# Fitting a nanobody to a MerR-family regulator

How can a binder cover greasy side chains when charged ones lie right beside them? Nonpolar surfaces favor burial, while charges need water or a suitable partner. A nanobody faces this problem on a MerR-family transcriptional regulator from Lactococcus, shown here as what may be a single domain.

Target: MKELKMPTIQEVSRKFKVSSSSIRFYERKGFLSIPRDKNGNRIFDEESLTRLELVLHYRTAGVSLEDIHEIFKNYMNHQVSVQLLKKTAQDLDNKIAELEKTRVFLADKIIFHEQLAQKEKG

Starting nanobody: QVQLVESGGGLVRTGGSLRLSCAASGSLGFGYELKWYRQAPGLQREWIATIAWDGGIKYASSVEGRFTGSRENEETVYLYLNNLEPEDTAVYYCEVASLLRSRSYWGQGTQVTVSS

The two are predicted to dock like this:
């Protein structure tokens, strides 16, 4: 009754919370090399699923597609990965700093309007 | 979690050979790198070789030409130690680095002793 079944692209899409079109895009761009059965259906073997999950982790972290490509291309040269990931980390730090400035602005604005509201009580 | 067991160490005379193995509790397919290290008493752990999931191999210059790594299957990797010298006496360790988990797993080590 129970059989070994490779997941469909829809099942993979649901599991990783990524659109089927994105999965096909990553395949087209060469990040995934997904085997096909005799009927042309994708066989999402362990390697395919691991590659997809890794791509998605990097994308969520903000790593560019170009940089992911370089990381995969240079997989045994870990200094390449370090260099590229540090670039993304710096970009992330810059965004955090910008958000902190926005948070300060908002806090100041709230205080200003509270002060104006208090003056009108009087 | 990956569990690793090294084996194949022992006592051998200068010029002798040994085959070390590293057996994993699961498949070491894409996203895993297996590395061999050694540590002689009182010294820092020394990197020896890296064997990638697809069979790509790098060696430290200190052992290149004498040691050969190979991947038997997705669970087992070998290190062939040839032309052994007393200076090769050490505990030999394997490490598996998981790219997906961003973690390393280590075996307990296997002792290699080279007598003169």
């Amino acid at each position: 009754m129970k059989e070994l079944k490779m997941p469909t692209i829809q099942e993979v899409s649901r599991k990783f919370k990524v659109s089927s079109s994105s999965i096909r895009f990553y395949e087209r761009k060469g990040f995934l090399s997904i085997p096909r059965d005799k009927n042309g259906n994708r066989i999402f073997d362990e390697e395919s699923l691991t590659r997809l999950e890794l791509v998605l982790h990097y994308r969520t972290a903000g790593v560019s597609l170009e940089d992911i490509h370089e990381i995969f291309k240079n997989y045994m040269n870990h200094q390449v990965s370090v260099q590229l990931l540090k670039k993304t980390a710096q970009d992330l730090d810059n965004k955090i700093a910008e958000l902190e400035k926005t948070r300060v602005f908002l806090a100041d604005k709230i205080i200003f309007h509270e002060q104006l509201a208090q003056k009108e009580k009087g | 979690q990956v569990q690793l067991v090294e084996s194949g160490g022992g006592l051998v005379r200068t010029g002798g050979s040994l085959r070390l193995s590293c057996a994993a509790s699961g498949s070491l397919g894409f996203g895993y790198e297996l590395k061999w290290y050694r540590q002689a008493p009182g010294l820092q752990r020394e990197w020896i070789a890296t064997i990638a999931w697809d069979g790509g191999i790098k060696y430290a210059s200190s052992v290149e030409g004498r040691f050969t790594g190979s991947r038997e299957n997705e669970e087992t990797v070998y290190l062939y130690l040839n032309n052994l010298e007393p200076e090769d006496t050490a505990v030999y360790y394997c490490e598996v680095a998981s790219l997906l988990r961003s973690r390393s797993y280590w075996g307990q080590g296997t002792q290699v002793t080279v007598s003169s």

All structures here, and all gains, losses and ties, are estimated by computation rather than measured. Numbering runs sequentially along each chain instead of following an antibody scheme. Substitutions are always in the nanobody, whose binding loops are CDR1, CDR2 and CDR3, and each mutant is built from the running best.

## Mutant 1

Q: What does Phe30→Tyr do in CDR1?

A: The mutant ranks better and becomes the running best. Phe30 lies against the target's Glu47, Thr50, Arg51 and Leu54. Tyrosine gives up the Leu54 contact but keeps the rest and hydrogen-bonds to Arg51. A ring with a hydroxyl probably suits this largely polar patch.

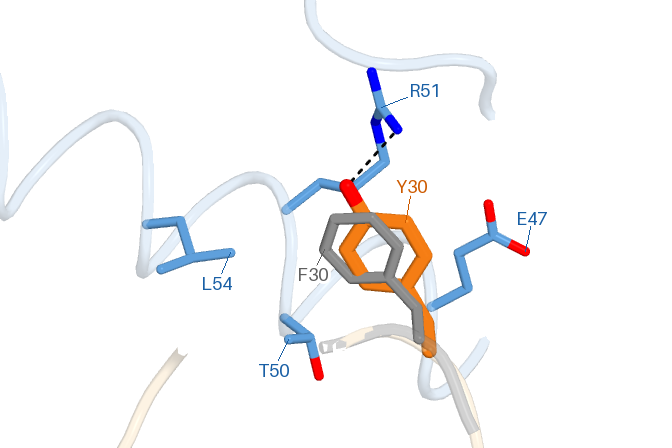
Phe30→Tyr beside target Glu47, Thr50, Arg51 and Leu54, with the old side chain gray, the new one orange and target residues blue. In every panel, a dashed line is a polar contact in that particular model; a bond that most other predictions lack is treated as absent in the text.

## Mutant 2

Q: How does Ala52→Asn + Leu99→Lys fare?

A: It is far less likely to bind, by the model. Ala52 in CDR2 rests on the target's Tyr75 and Met76, while Leu99 in CDR3 grazes its Leu54 and His78. The mutant has no reliable placement. Polar groups may be costly in these mostly nonpolar surroundings, but either substitution could be responsible.

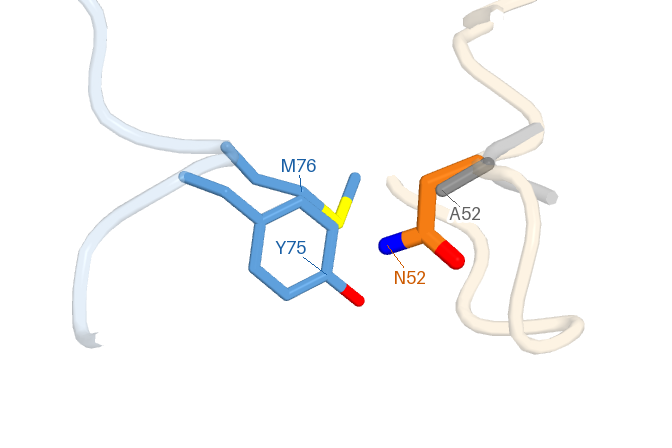
Ala52→Asn laid onto the earlier pose, near target Tyr75 and Met76.

## Mutant 3

Q: What follows from Glu33→Thr in CDR1?

A: This mutant ranks far worse. Glu33 hydrogen-bonds to the target's His78, and with threonine no dependable complex emerges. The shorter side chain may fail to reach the target.

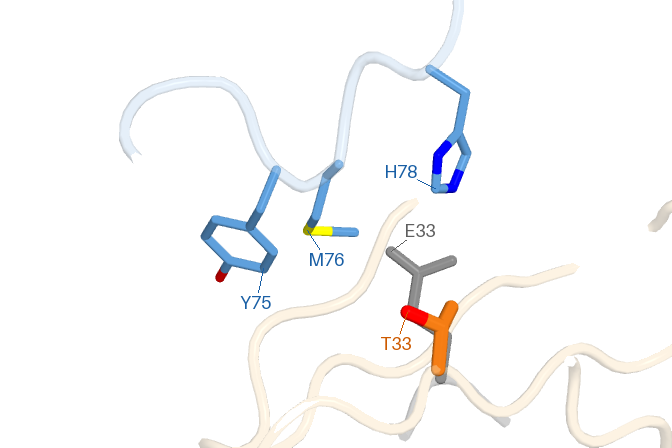
Glu33→Thr laid onto the earlier pose, near target Tyr75, Met76 and His78.

## Mutant 4

Q: What about Asp54→Gln in CDR2?

A: The rank is about the same, and Asp54 stays. Its hydrogen bond to the target's Tyr75 gives way to packing by glutamine, while the nanobody's Gly56 backbone bonds to Tyr75 instead. Glu33 gains packing on target His78, and Ala52 leaves target Met76. These exchanges seem to cancel.

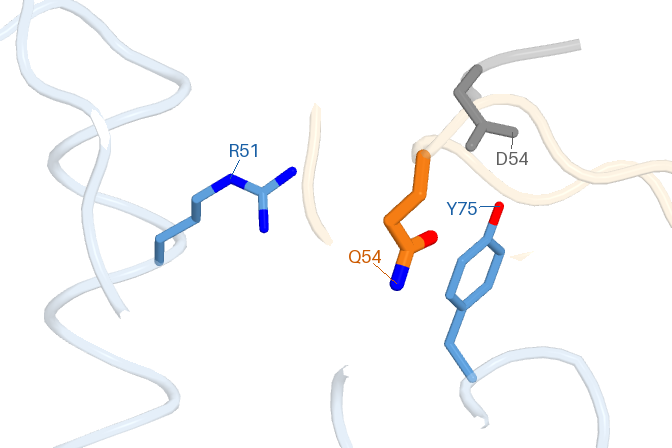
Asp54→Gln with target Arg51 and Tyr75.

## Mutant 5

Q: Where does Trp53→Phe + Leu100→Tyr leave the design?

A: It is expected to be a far weaker binder. Trp53 in CDR2 leans on the target's Tyr75, and Leu100 in CDR3 on its Thr50, Glu53 and Leu54. The mutant's placement is uncertain. A smaller ring at 53 or crowding at 100 could be the cause.

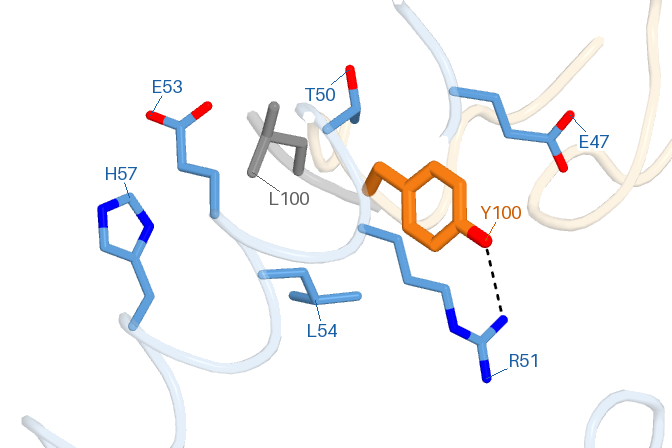
Leu100→Tyr with target Glu47, Thr50, Arg51, Glu53, Leu54 and His57.

## Mutant 6

Q: What is the effect of Leu99→Trp in CDR3?

A: The mutant is expected to be a stronger binder, and Trp99 is carried forward. Leucine only brushes the target's Leu54 and His78, whereas tryptophan packs against both and reaches Ile71, Phe72 and Tyr75. Filling this hydrophobic space apparently outweighs the packing that the nanobody's Lys58 loses on target Met76.

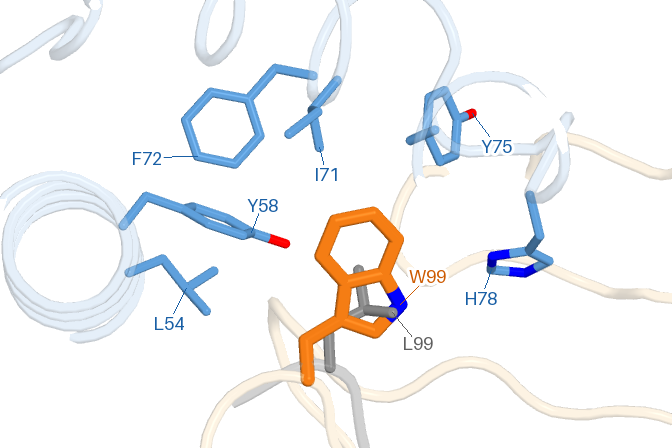
Leu99→Trp among target Leu54, Tyr58, Ile71, Phe72, Tyr75 and His78.

## Mutant 7

Q: What happens with Glu33→Phe?

A: By the model, binding is far less likely. Phenylalanine cannot make glutamate's hydrogen bond to the target's His78, and no trustworthy pose remains. In this sequence, the ring apparently does not compensate.

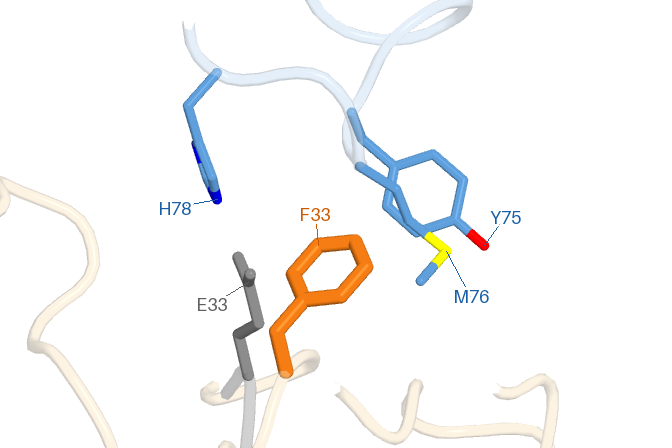
Glu33→Phe laid onto the earlier pose, near target Tyr75, Met76 and His78.

## Mutant 8

Q: How does Glu33→Thr behave with Trp99 present?

A: It ranks far worse than the running best. Glutamate's bond to the target's His78 is gone and the complex is again uncertain, so Trp99 does not rescue this substitution.

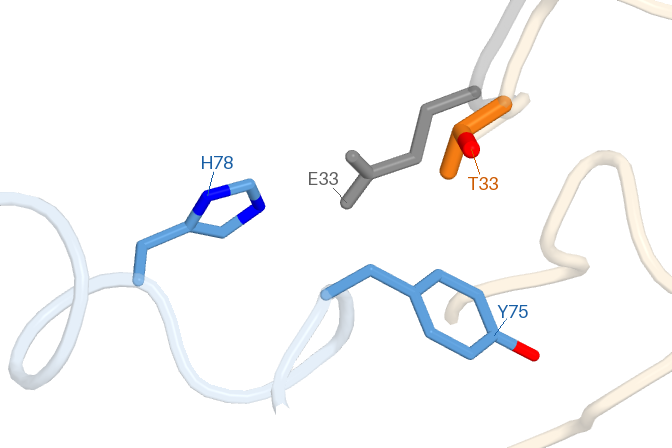
Glu33→Thr laid onto the earlier pose, near target Tyr75 and His78.

## Mutant 9

Q: What comes of Tyr30→Glu?

A: A weaker binder is expected, so Tyr30 stays. Glutamate replaces tyrosine's hydrogen bond to the target's Arg51 with a salt bridge, but also sits close to the target's negative Glu47. Repulsion and the missing ring plausibly outweigh the new attraction. Asp54 also stops packing on target Tyr75.

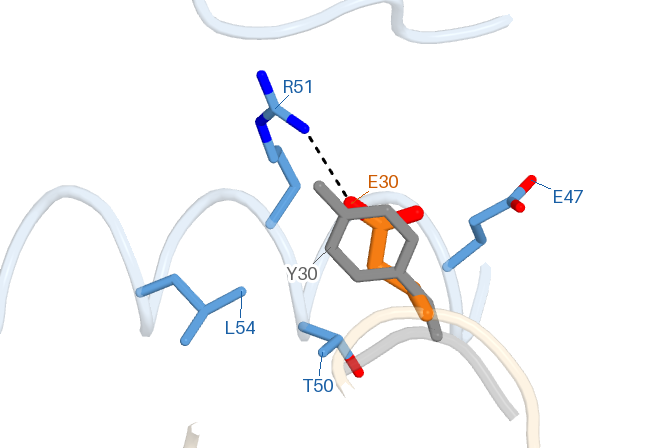
Tyr30→Glu beside target Glu47, Thr50, Arg51 and Leu54.

## Mutant 10

Q: What does Thr50→Leu do in the nanobody's CDR2?

A: Its rank is essentially unchanged, and threonine is retained. Both side chains touch the target's Met76, so the greasier leucine seems to find nothing more to cover.

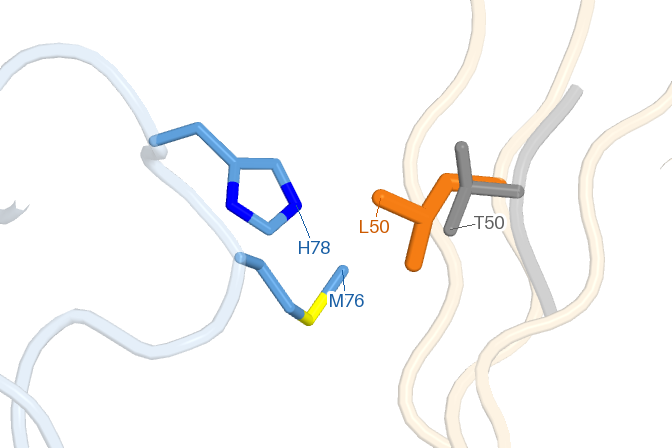
Nanobody Thr50→Leu near target Met76 and His78.

## Mutant 11

Q: How does Glu33→Pro + Asp54→Pro compare?

A: It ranks far worse. Glu33 and Asp54 hydrogen-bond to the target's His78 and Tyr75, respectively, and the mutant finds no convincing pose. Proline's side chain can make neither bond, and it constrains the backbone, but the two substitutions cannot be judged separately.

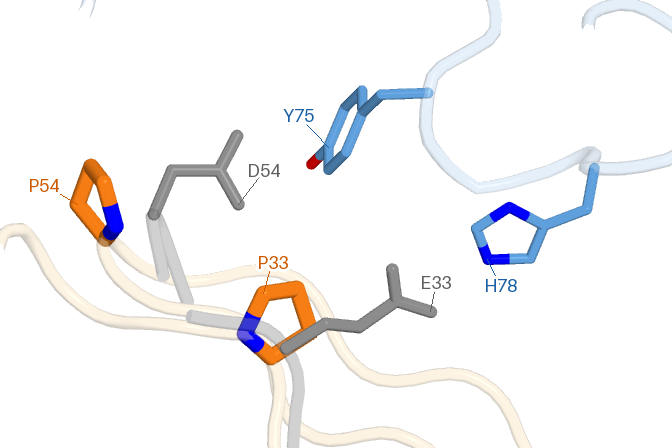
Asp54→Pro and Glu33→Pro laid onto the earlier pose, near target Tyr75 and His78.

## Mutant 12

Q: What results from Lys35→His + Ile57→Thr?

A: The mutant is more likely to bind, by the model, and both substitutions are kept. Lys35 in CDR1 skims the target's His78, while His35 has no lasting contact. Position 57 in CDR2 grazes target Met76 before and after, and Leu100 loses target Thr50. These contacts do not explain the gain.

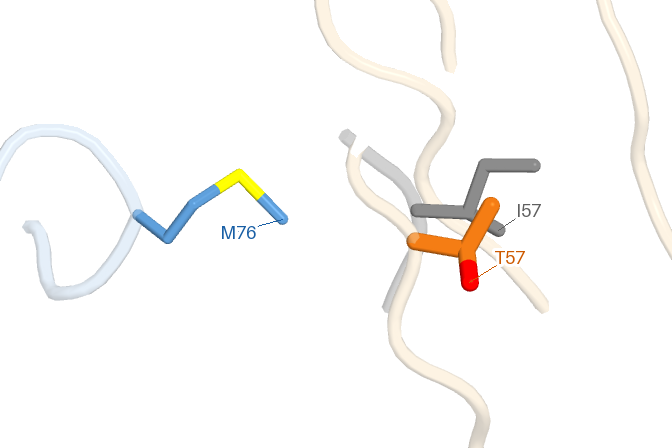
Ile57→Thr near target Met76.

## Mutant 13

Q: What about Tyr32→Lys + Glu33→Phe + Gly56→Lys + Ser98→Asp?

A: This combination ranks better and becomes the running best. Phe33 trades the hydrogen bond to the target's His78 for packing on Tyr75, Met76 and His78. Lys56 lies against target Met76, which glycine hardly touched. Positions 32 and 98 make no steady contact before or after.

Elsewhere, Trp99 gains a hydrogen bond to target Tyr58 while leaving Ile71 and His78. Leu100 regains target Thr50, and Ala52 leaves target Tyr75. No single substitution earns the credit. Since Glu33→Phe alone ranks far worse in mutant 7, its effect appears to depend on the surrounding sequence.

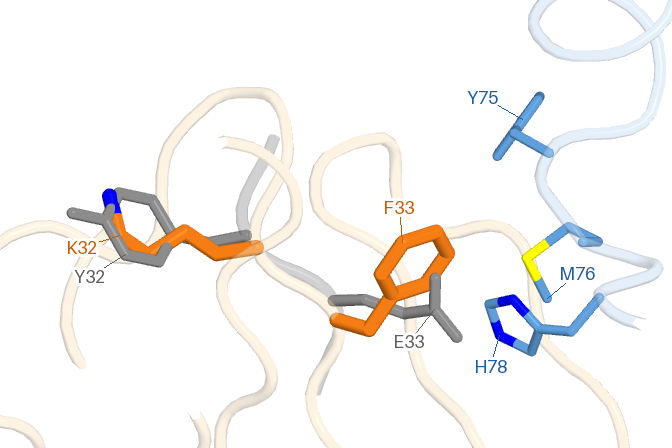
Glu33→Phe and Tyr32→Lys with target Tyr75, Met76 and His78.

## Mutant 14

Q: How does Tyr30→Glu + Phe33→Thr + Trp53→Met + Asp54→Trp fare?

A: The model rates it far less likely to bind. The nanobody moves from the site around the target's Arg51 and Tyr75 to another surface. There, Glu30 forms a salt bridge with target Lys109, and Thr33 meets target Phe105. Met53 and Trp54 make backbone hydrogen bonds with target Asp108, and Trp54 also covers Ile111 and Phe112. Removing the rings at 30, 33 and 53 together may undo the original fit.

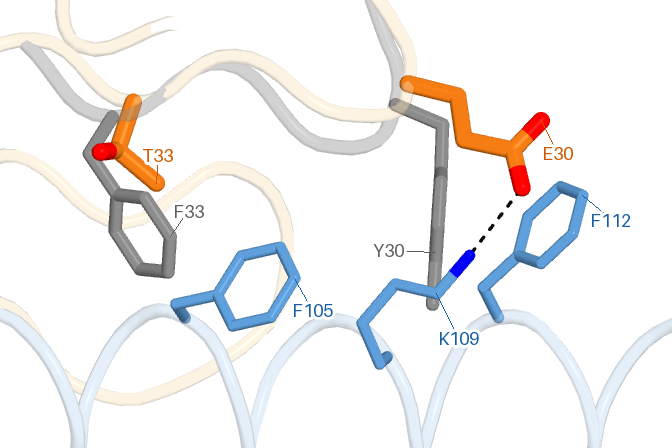
Tyr30→Glu and Phe33→Thr near target Phe105, Lys109 and Phe112, with the old binder laid onto the new pose.

## Mutant 15

Q: What is the effect of Gly29→Ser in CDR1?

A: The mutant ranks about level, and Gly29 remains. Glycine has no steady contact, whereas serine hydrogen-bonds to the target's Glu46, and Ala52 gains packing on target Met76. A bond at the edge of the site may merely replace one with water.

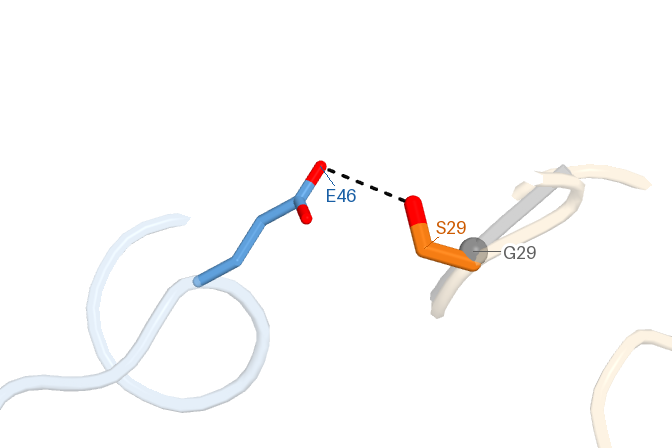
Gly29→Ser beside target Glu46.

## Mutant 16

Q: What follows from Trp53→Phe + Lys58→Met in CDR2?

A: It is expected to be a weaker binder and is set aside. Phe53 still rests on the target's Tyr75. Met58 swaps lysine's hydrogen bond to the backbone of target Met76 for packing on that residue, which Ala52 now touches too. The lost bond or the smaller ring could explain the decline.

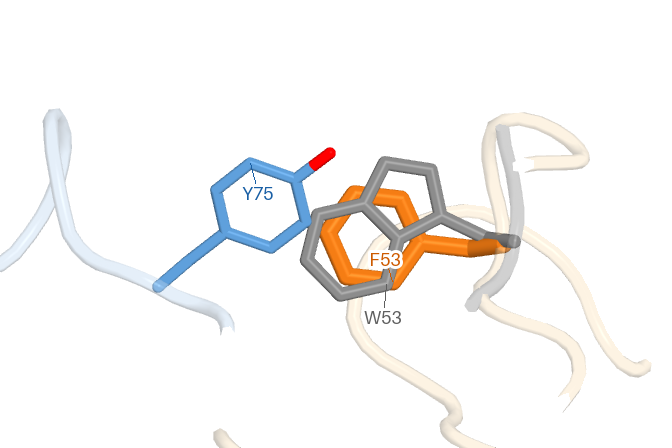
Trp53→Phe beside target Tyr75.

## What this target wants

The best design is mutant 13, which ranks far better than the start and has a confidently predicted interface. It carries Phe30→Tyr + Tyr32→Lys + Glu33→Phe + Lys35→His + Gly56→Lys + Ile57→Thr + Ser98→Asp + Leu99→Trp.

Final nanobody: QVQLVESGGGLVRTGGSLRLSCAASGSLGYGKFLHWYRQAPGLQREWIATIAWDGKTKYASSVEGRFTGSRENEETVYLYLNNLEPEDTAVYYCEVADWLRSRSYWGQGTQVTVSS

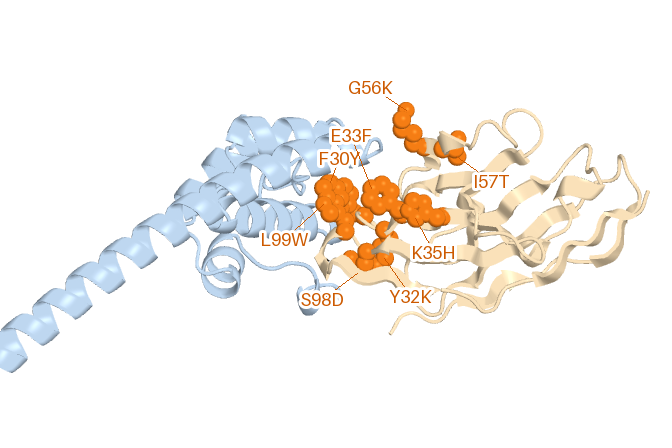
The final complex, with the target pale blue, the nanobody pale orange and side chains that differ from the start as orange spheres.

The predictions favor two aromatic anchors, each supported by a single substitution. Tyr30 offers both a ring and a hydrogen bond near the target's Arg51. Trp99 fills the space by the target's Leu54, Phe72 and Tyr75, with Leu100 lying on the helix nearby.

The target's stretch from Tyr75 to His78 takes a mixture: packing from Phe33, Trp53 and Lys56, and hydrogen bonds from Asp54 and Lys58. Position 33 is sensitive, accommodating glutamate or, with accompanying substitutions, phenylalanine. Glutamine at nanobody position 54 and leucine at 50 make little difference.

The predictions argue against a negative charge at 30 beside the target's Glu47, and against threonine at 33. More tentatively, since these occur only in combinations, they disfavor prolines at 33 and 54, asparagine at 52 with lysine at 99, and shrinking Trp53 while replacing Lys58 or Leu100.